The target, a KTSC domain-containing protein from Hyphomicrobium sp. 32-62-53: MIRLLHTLNKSVPLKDQGLEVWADDVTIAVIHHQGNARAFWRQCDGIFEFIPAGSTQPLYTVRDFDKVLERTNFYFDCR

The starting binder, a nanobody: QVQLQESGGGLVQPGGSLRLSCAASGTLSSILLMGWYRQAPGKERELVASITSGGSARYAESVEGRFTISRDNVKNTLYLQMNSLKPEDTAMYYCRDEHGLSWGQGTQVTVSS

The site is a set of target strands and their neighboring loops. The strands offer hydrophobic side chains, including Trp22, Ile28, Val30 and Phe40, alongside the polar Asp24 and Asn36, while the loop from Ala53 to Thr56 exposes backbone groups. The nanobody, numbered sequentially along its chain, meets this surface with its three CDR loops and some framework residues. Every structure here, and every gain, loss or tie, is a computed estimate and has not been measured. Each trial modifies the best design so far, called the parent.

Trial 1 concerns H99Q in CDR3, and binding is predicted to improve. Like histidine, the binder's Gln99 rests against target Phe40, bonds backbone to backbone with target Gly54, and donates a hydrogen bond to the backbone of target Ser55. The flexible amide may fit more comfortably, but the unchanged contacts do not explain the gain. This variant becomes the parent.

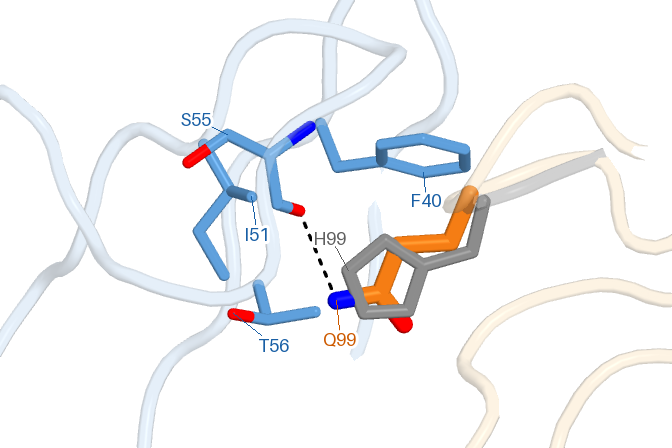
H99Q near target Phe40 and Ser55, with the old side chain gray, the new one orange and target residues blue. Dashes in these pictures mark polar contacts in a single prediction; the text counts only contacts that most of the models share.

The change in trial 2 is R58V in CDR2, and the predicted verdict is strongly destabilizing for binding. The binder's Arg58 lies against target Trp22, whereas the variant has no reliable modelled pose. Arginine's long chain and flat, charged tip suit an aromatic ring, which valine is probably too short to reach.

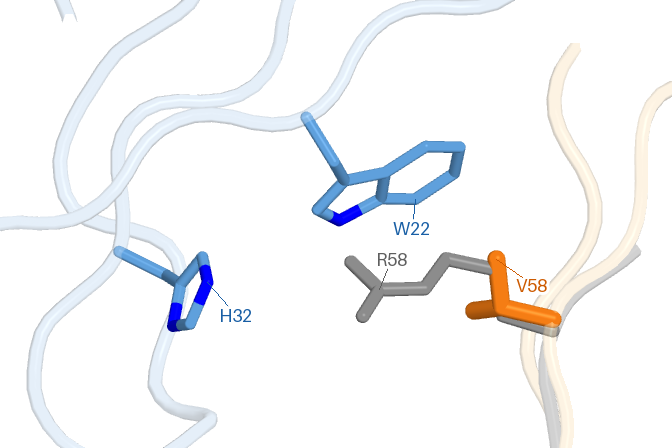
R58V beside target Trp22 and His32.

For the T52R variant of trial 3, predicted affinity declines sharply. The binder's Thr52, in CDR2, touches target Trp22 and hydrogen bonds to Asp24. Arginine could in principle pair with that aspartate, yet no convincing complex emerges, suggesting too little room for it.

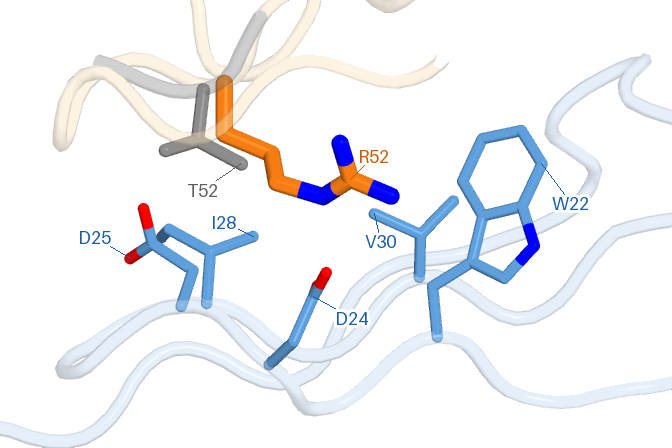
T52R among target Trp22, Asp24, Ile28 and Val30.

Trial 4 examines Q99I, and modelled binding worsens greatly, leaving the binder's placement uncertain. Isoleucine could cover target Phe40, but its side chain cannot hydrogen bond to the backbone of target Ser55 as histidine and glutamine do. Hydrophobicity alone seems insufficient here.

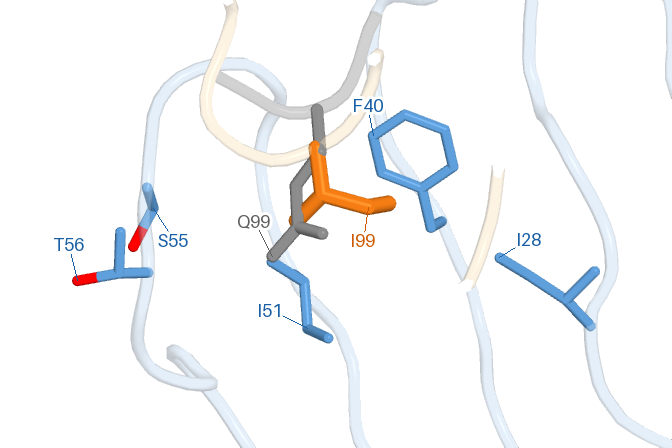
Q99I near target Phe40, Ile51 and Ser55.

Trial 5 pairs Q99W with G100S, a change predicted to be severely destabilizing. In the parent, Gln99 bonds to the target loop and Gly100 only grazes target Gly54. The variant docks in no dependable way. Tryptophan's bulk or the loss of glycine's flexibility could be responsible.

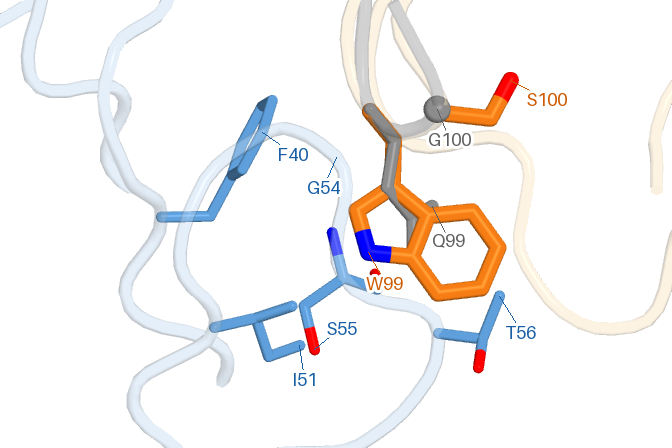
Q99W and G100S with target Phe40, Gly54 and Ser55.

With Q99P in trial 6, computed affinity falls steeply and no pose can be trusted. Proline has no polar side chain to offer target Ser55, and its ring may distort the binder backbone where it pairs with target Gly54.

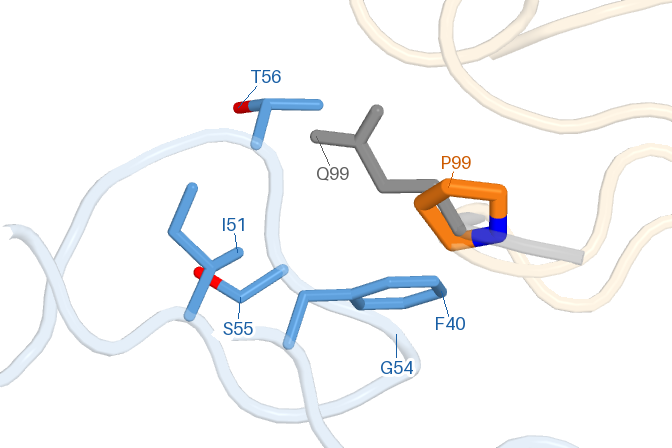
Q99P laid onto the parent's pose, near target Phe40, Gly54 and Ser55.

Trial 7 combines R96Y and L101I in CDR3, and predicted binding becomes much worse. The parent's Arg96 brushes target Asn36, and its Leu101 sits against target Ala53 and Gly54. No clear arrangement replaces these contacts. Either the rigid ring or isoleucine's branch near the backbone might disturb CDR3.

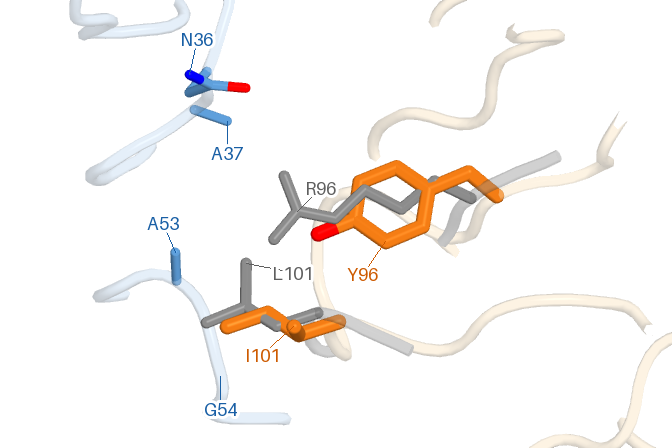
R96Y and L101I with target Asn36, Ala53 and Gly54.

The swap in trial 8 is L32F in CDR1, computed to be destabilizing. The binder's Leu32 contacts target Ile28, Phe40 and Arg42, and phenylalanine adds Ile51. In CDR2, Ser50 gains contact with target Trp22 and the binder's Gly54 backbone bonds to target Asp24. However, Gln99 loses its hydrogen bond to target Ser55. The larger ring may shift the binder, so that extra contacts come at the expense of a more useful one.

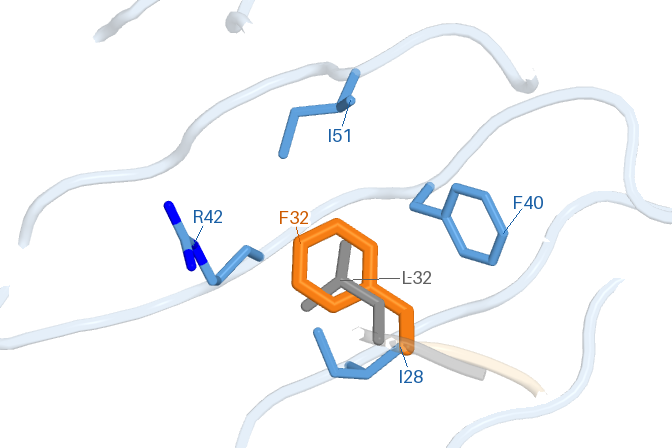
L32F among target Ile28, Phe40, Arg42 and Ile51.

For L32F, G54T and R58G together in trial 9, predicted affinity drops heavily, with no credible complex. Besides enlarging residue 32, these swaps add bulk at the binder's Gly54, which skims target Asp24, and strip Arg58 from target Trp22. The last echoes R58V, though the effects cannot be separated.

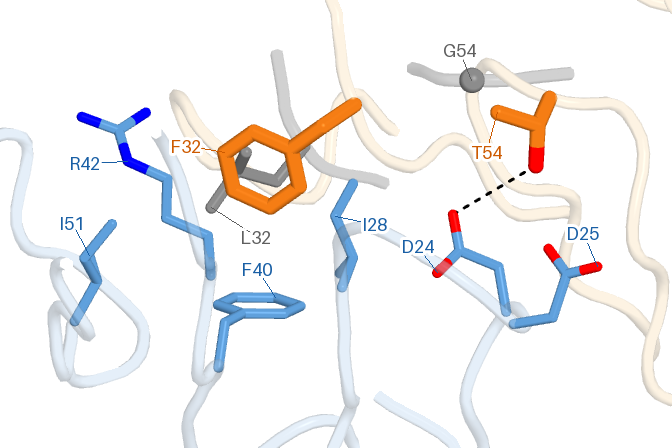
L32F and G54T near target Asp24, Ile28 and Phe40.

Trial 10 tests E98D in CDR3, and predicted binding holds about level. The binder's Glu98 only lightly touches target Gly35, Ala37, Phe40 and Ala53. Aspartate keeps all but Gly35, with which framework Leu47 also loses contact. Neither acid appears to contribute much in this setting, and the parent is retained.

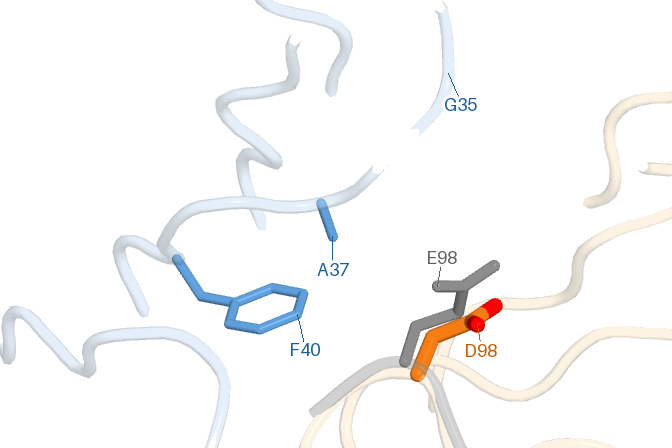
E98D near target Gly35, Ala37 and Phe40.

Trial 11 brings R58S and G100K, with a strongly destabilizing predicted verdict and an unresolved pose. Serine probably cannot cover target Trp22 as arginine does, while lysine puts a long, charged chain where glycine just meets target Gly54. Either could account for the loss.

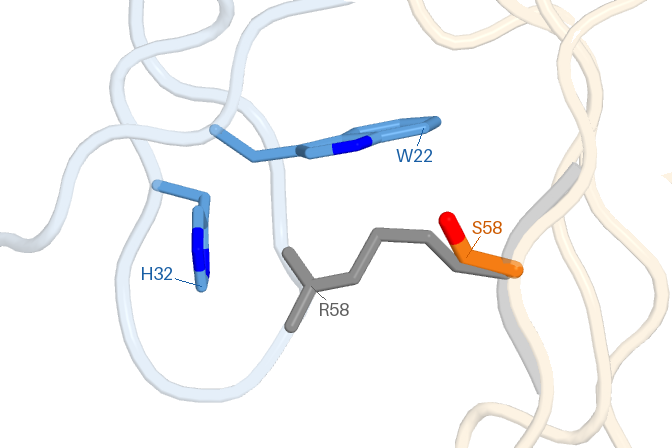
R58S laid onto the parent's pose, beside target Trp22 and His32.

For the L33G, R96L and L101D variant of trial 12, expected affinity declines greatly, and the binder cannot be placed with confidence. Glycine removes the CDR1 side chain that spans target Trp22, Val30 and Phe40. Leucine sets a nonpolar group by target Asn36, and aspartate a charge by target Ala53 and Gly54. All are plausible liabilities.

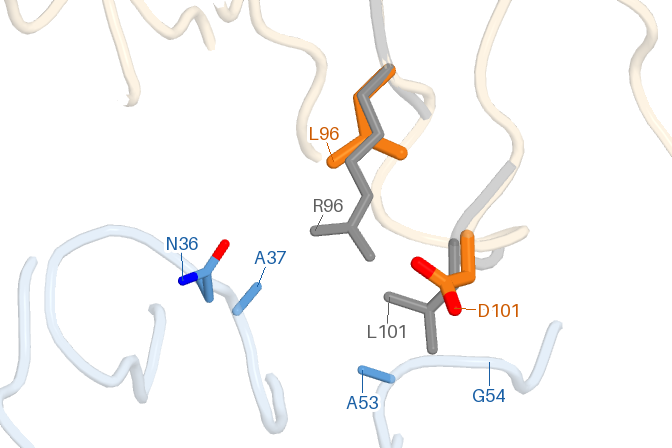
R96L and L101D laid onto the parent's pose, near target Asn36, Ala53 and Gly54.

Trial 13 joins S56G with L101P, and modelled binding worsens. The binder's Ser56 packs against target Asp24, but glycine only brushes it and Trp22. Pro101 abandons target Ala53 and Gly54. Although Thr52 reaches target Ile28, Leu32 loses that residue and Leu47 loses target Gly35. The interface seems to loosen on several sides.

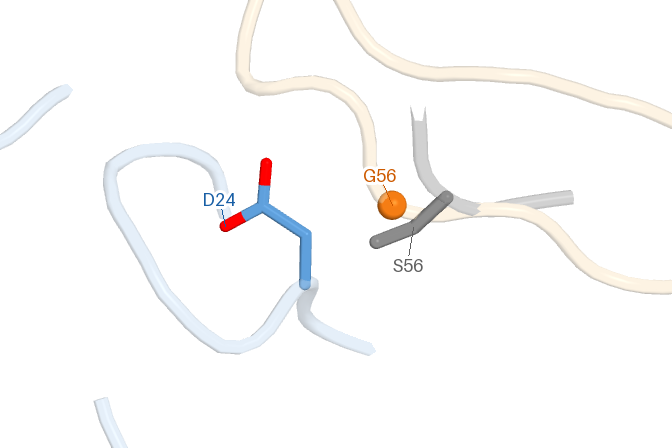
S56G beside target Asp24.

The swaps in trial 14 are L28I and R96K, together predicted to stabilize binding. Binder residue 28, in CDR1, makes no lasting target contact in either form. Lys96 turns arginine's glancing touch on target Asn36 into a hydrogen bond. Framework Tyr37 now packs against Asn36 too, and Glu98 settles on target Ala37 and bonds to its backbone. This tighter polar network may explain the gain, though neither swap is tested alone. Both enter the parent.

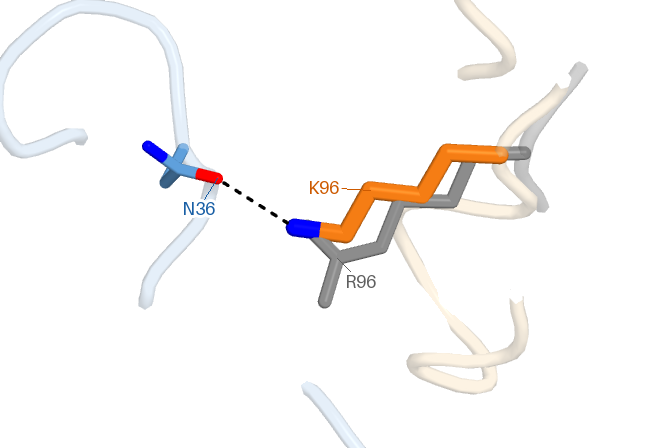
R96K beside target Asn36.

With L33I and S56Y in trial 15, predicted affinity falls sharply and no reliable pose remains. Isoleucine changes the shape of the side chain fitted against target Trp22, Val30 and Phe40, while tyrosine puts a large ring where serine meets target Asp24. Either might spoil a close fit.

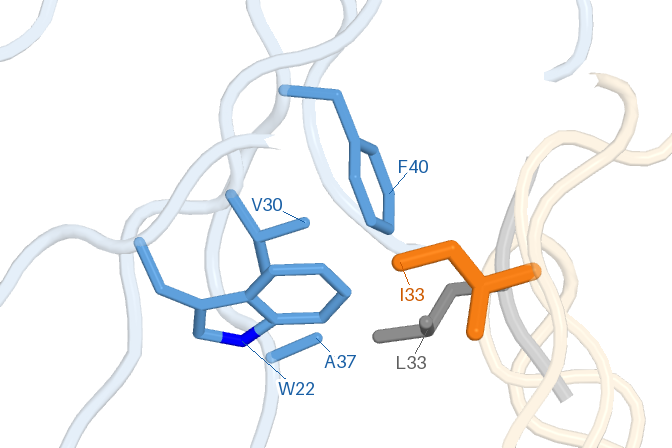
L33I among target Trp22, Val30, Ala37 and Phe40.

Trial 16 concerns G55S in the binder's CDR2, and predicted binding is essentially unchanged. Neither residue steadily touches the target, which probably explains the tolerance. The parent keeps its glycine.

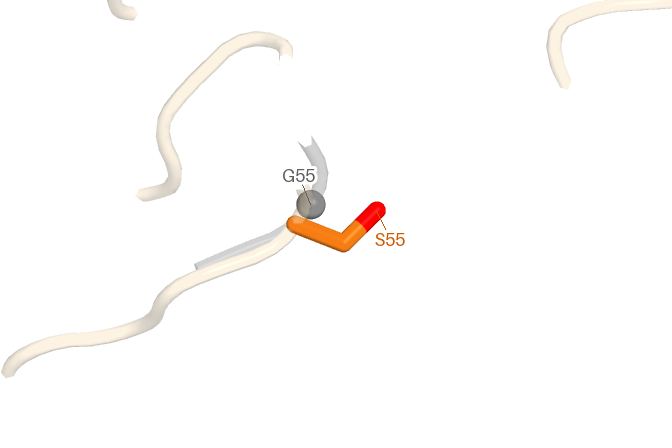
G55S, with no target residue close enough to draw.

Trial 17 makes K96R, E98Q and L101Q, and the computed verdict is stabilizing. Restoring arginine gives up lysine's hydrogen bond to target Asn36. Gln98 keeps glutamate's contacts with target Ala37 and adds a bond to the backbone of target Gly35, while Tyr37 loses its own bond to that backbone. Gln101 lies against target Ala53 and Gly54 as leucine did, and Ser50 gains contact with target Trp22. An amide can both donate and accept hydrogen bonds, which may suit exposed backbone better than a carboxylate does, but the credit belongs to the group. All three swaps are carried forward.

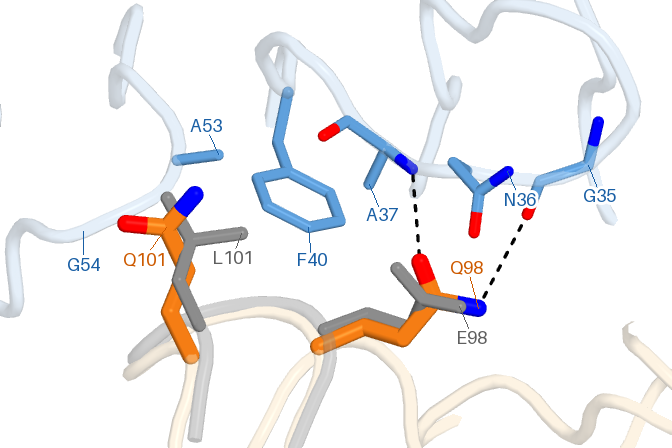
E98Q and L101Q with target Gly35, Ala37, Ala53 and Gly54.

For I28L, T52S and Q99L in trial 18, predicted affinity declines severely, without a convincing complex. Binder residue 28 has no steady contact to lose. Serine keeps the hydroxyl that could bond to target Asp24 but lacks threonine's methyl for packing near Trp22. Leucine, like isoleucine earlier, cannot supply the side-chain bond to target Ser55, making it a likely contributor.

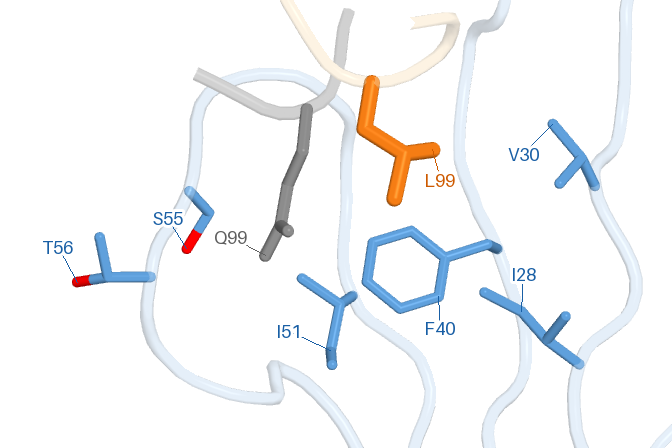
Q99L near target Phe40, Ile51 and Ser55.

Trial 19 examines L33F with R96G, and modelled binding worsens greatly. Phe33 keeps leucine's contacts with target Trp22 and Phe40 and adds Val30, while Gly96 no longer reaches target Asn36. Tyr37 trades its hydrogen bond to Asn36 for one to the backbone of target Gly35, and Gln98 loses its bond there. Crowding by the ring or a more flexible CDR3 may unsettle this polar network.

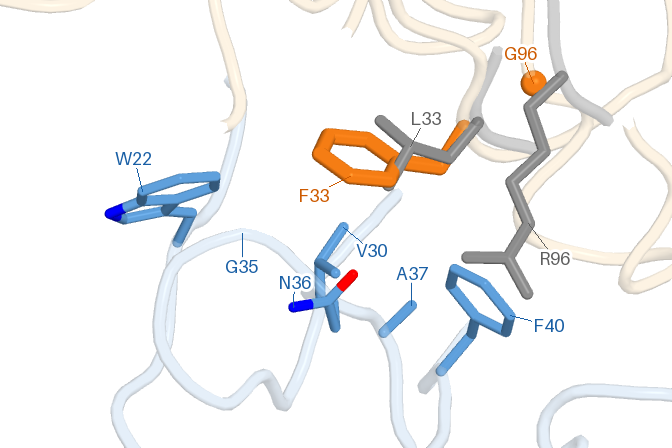
L33F and R96G with target Trp22, Val30, Asn36 and Phe40.

The best design overall comes from trial 17 and differs from the start by L28I, E98Q, H99Q and L101Q. It is predicted to bind far better than the starting nanobody, with moderate confidence in the modelled interface.

Its sequence: QVQLQESGGGLVQPGGSLRLSCAASGTISSILLMGWYRQAPGKERELVASITSGGSARYAESVEGRFTISRDNVKNTLYLQMNSLKPEDTAMYYCRDQQGQSWGQGTQVTVSS

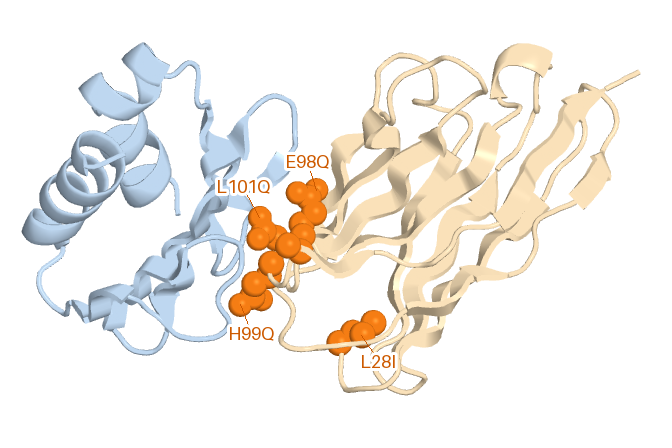
The final complex, with the target pale blue, the binder pale orange and the changed side chains as orange spheres.

For this target, the predictions favor moderate hydrophobic packing combined with well-placed polar groups. The binder's Leu32 and Leu33 cover target Ile28, Phe40 and Trp22. CDR2 is best served by a long Arg58 against Trp22 and by compact Thr52 and Ser56 beside target Asp24. In CDR3, glutamine is favored at 99, where it joins target Phe40 to the backbone of target Gly54 and Ser55. Glutamines at 98 and 101, supported only as part of a combined change, also meet small residues and exposed backbone, while framework Tyr37 holds target Asn36 and both arginine and lysine at 96 appear in improved designs.

The clearest things to avoid, by these predictions, are isoleucine or proline at 99, a short side chain at 58, arginine at 52 and phenylalanine at 32. Changes at 33 and 100 are suspect, though seen only in combination. Added contact alone is a poor guide, since both phenylalanine variants that keep a pose touch more of the target at the swapped position yet lose hydrogen bonds elsewhere and are predicted to bind less well.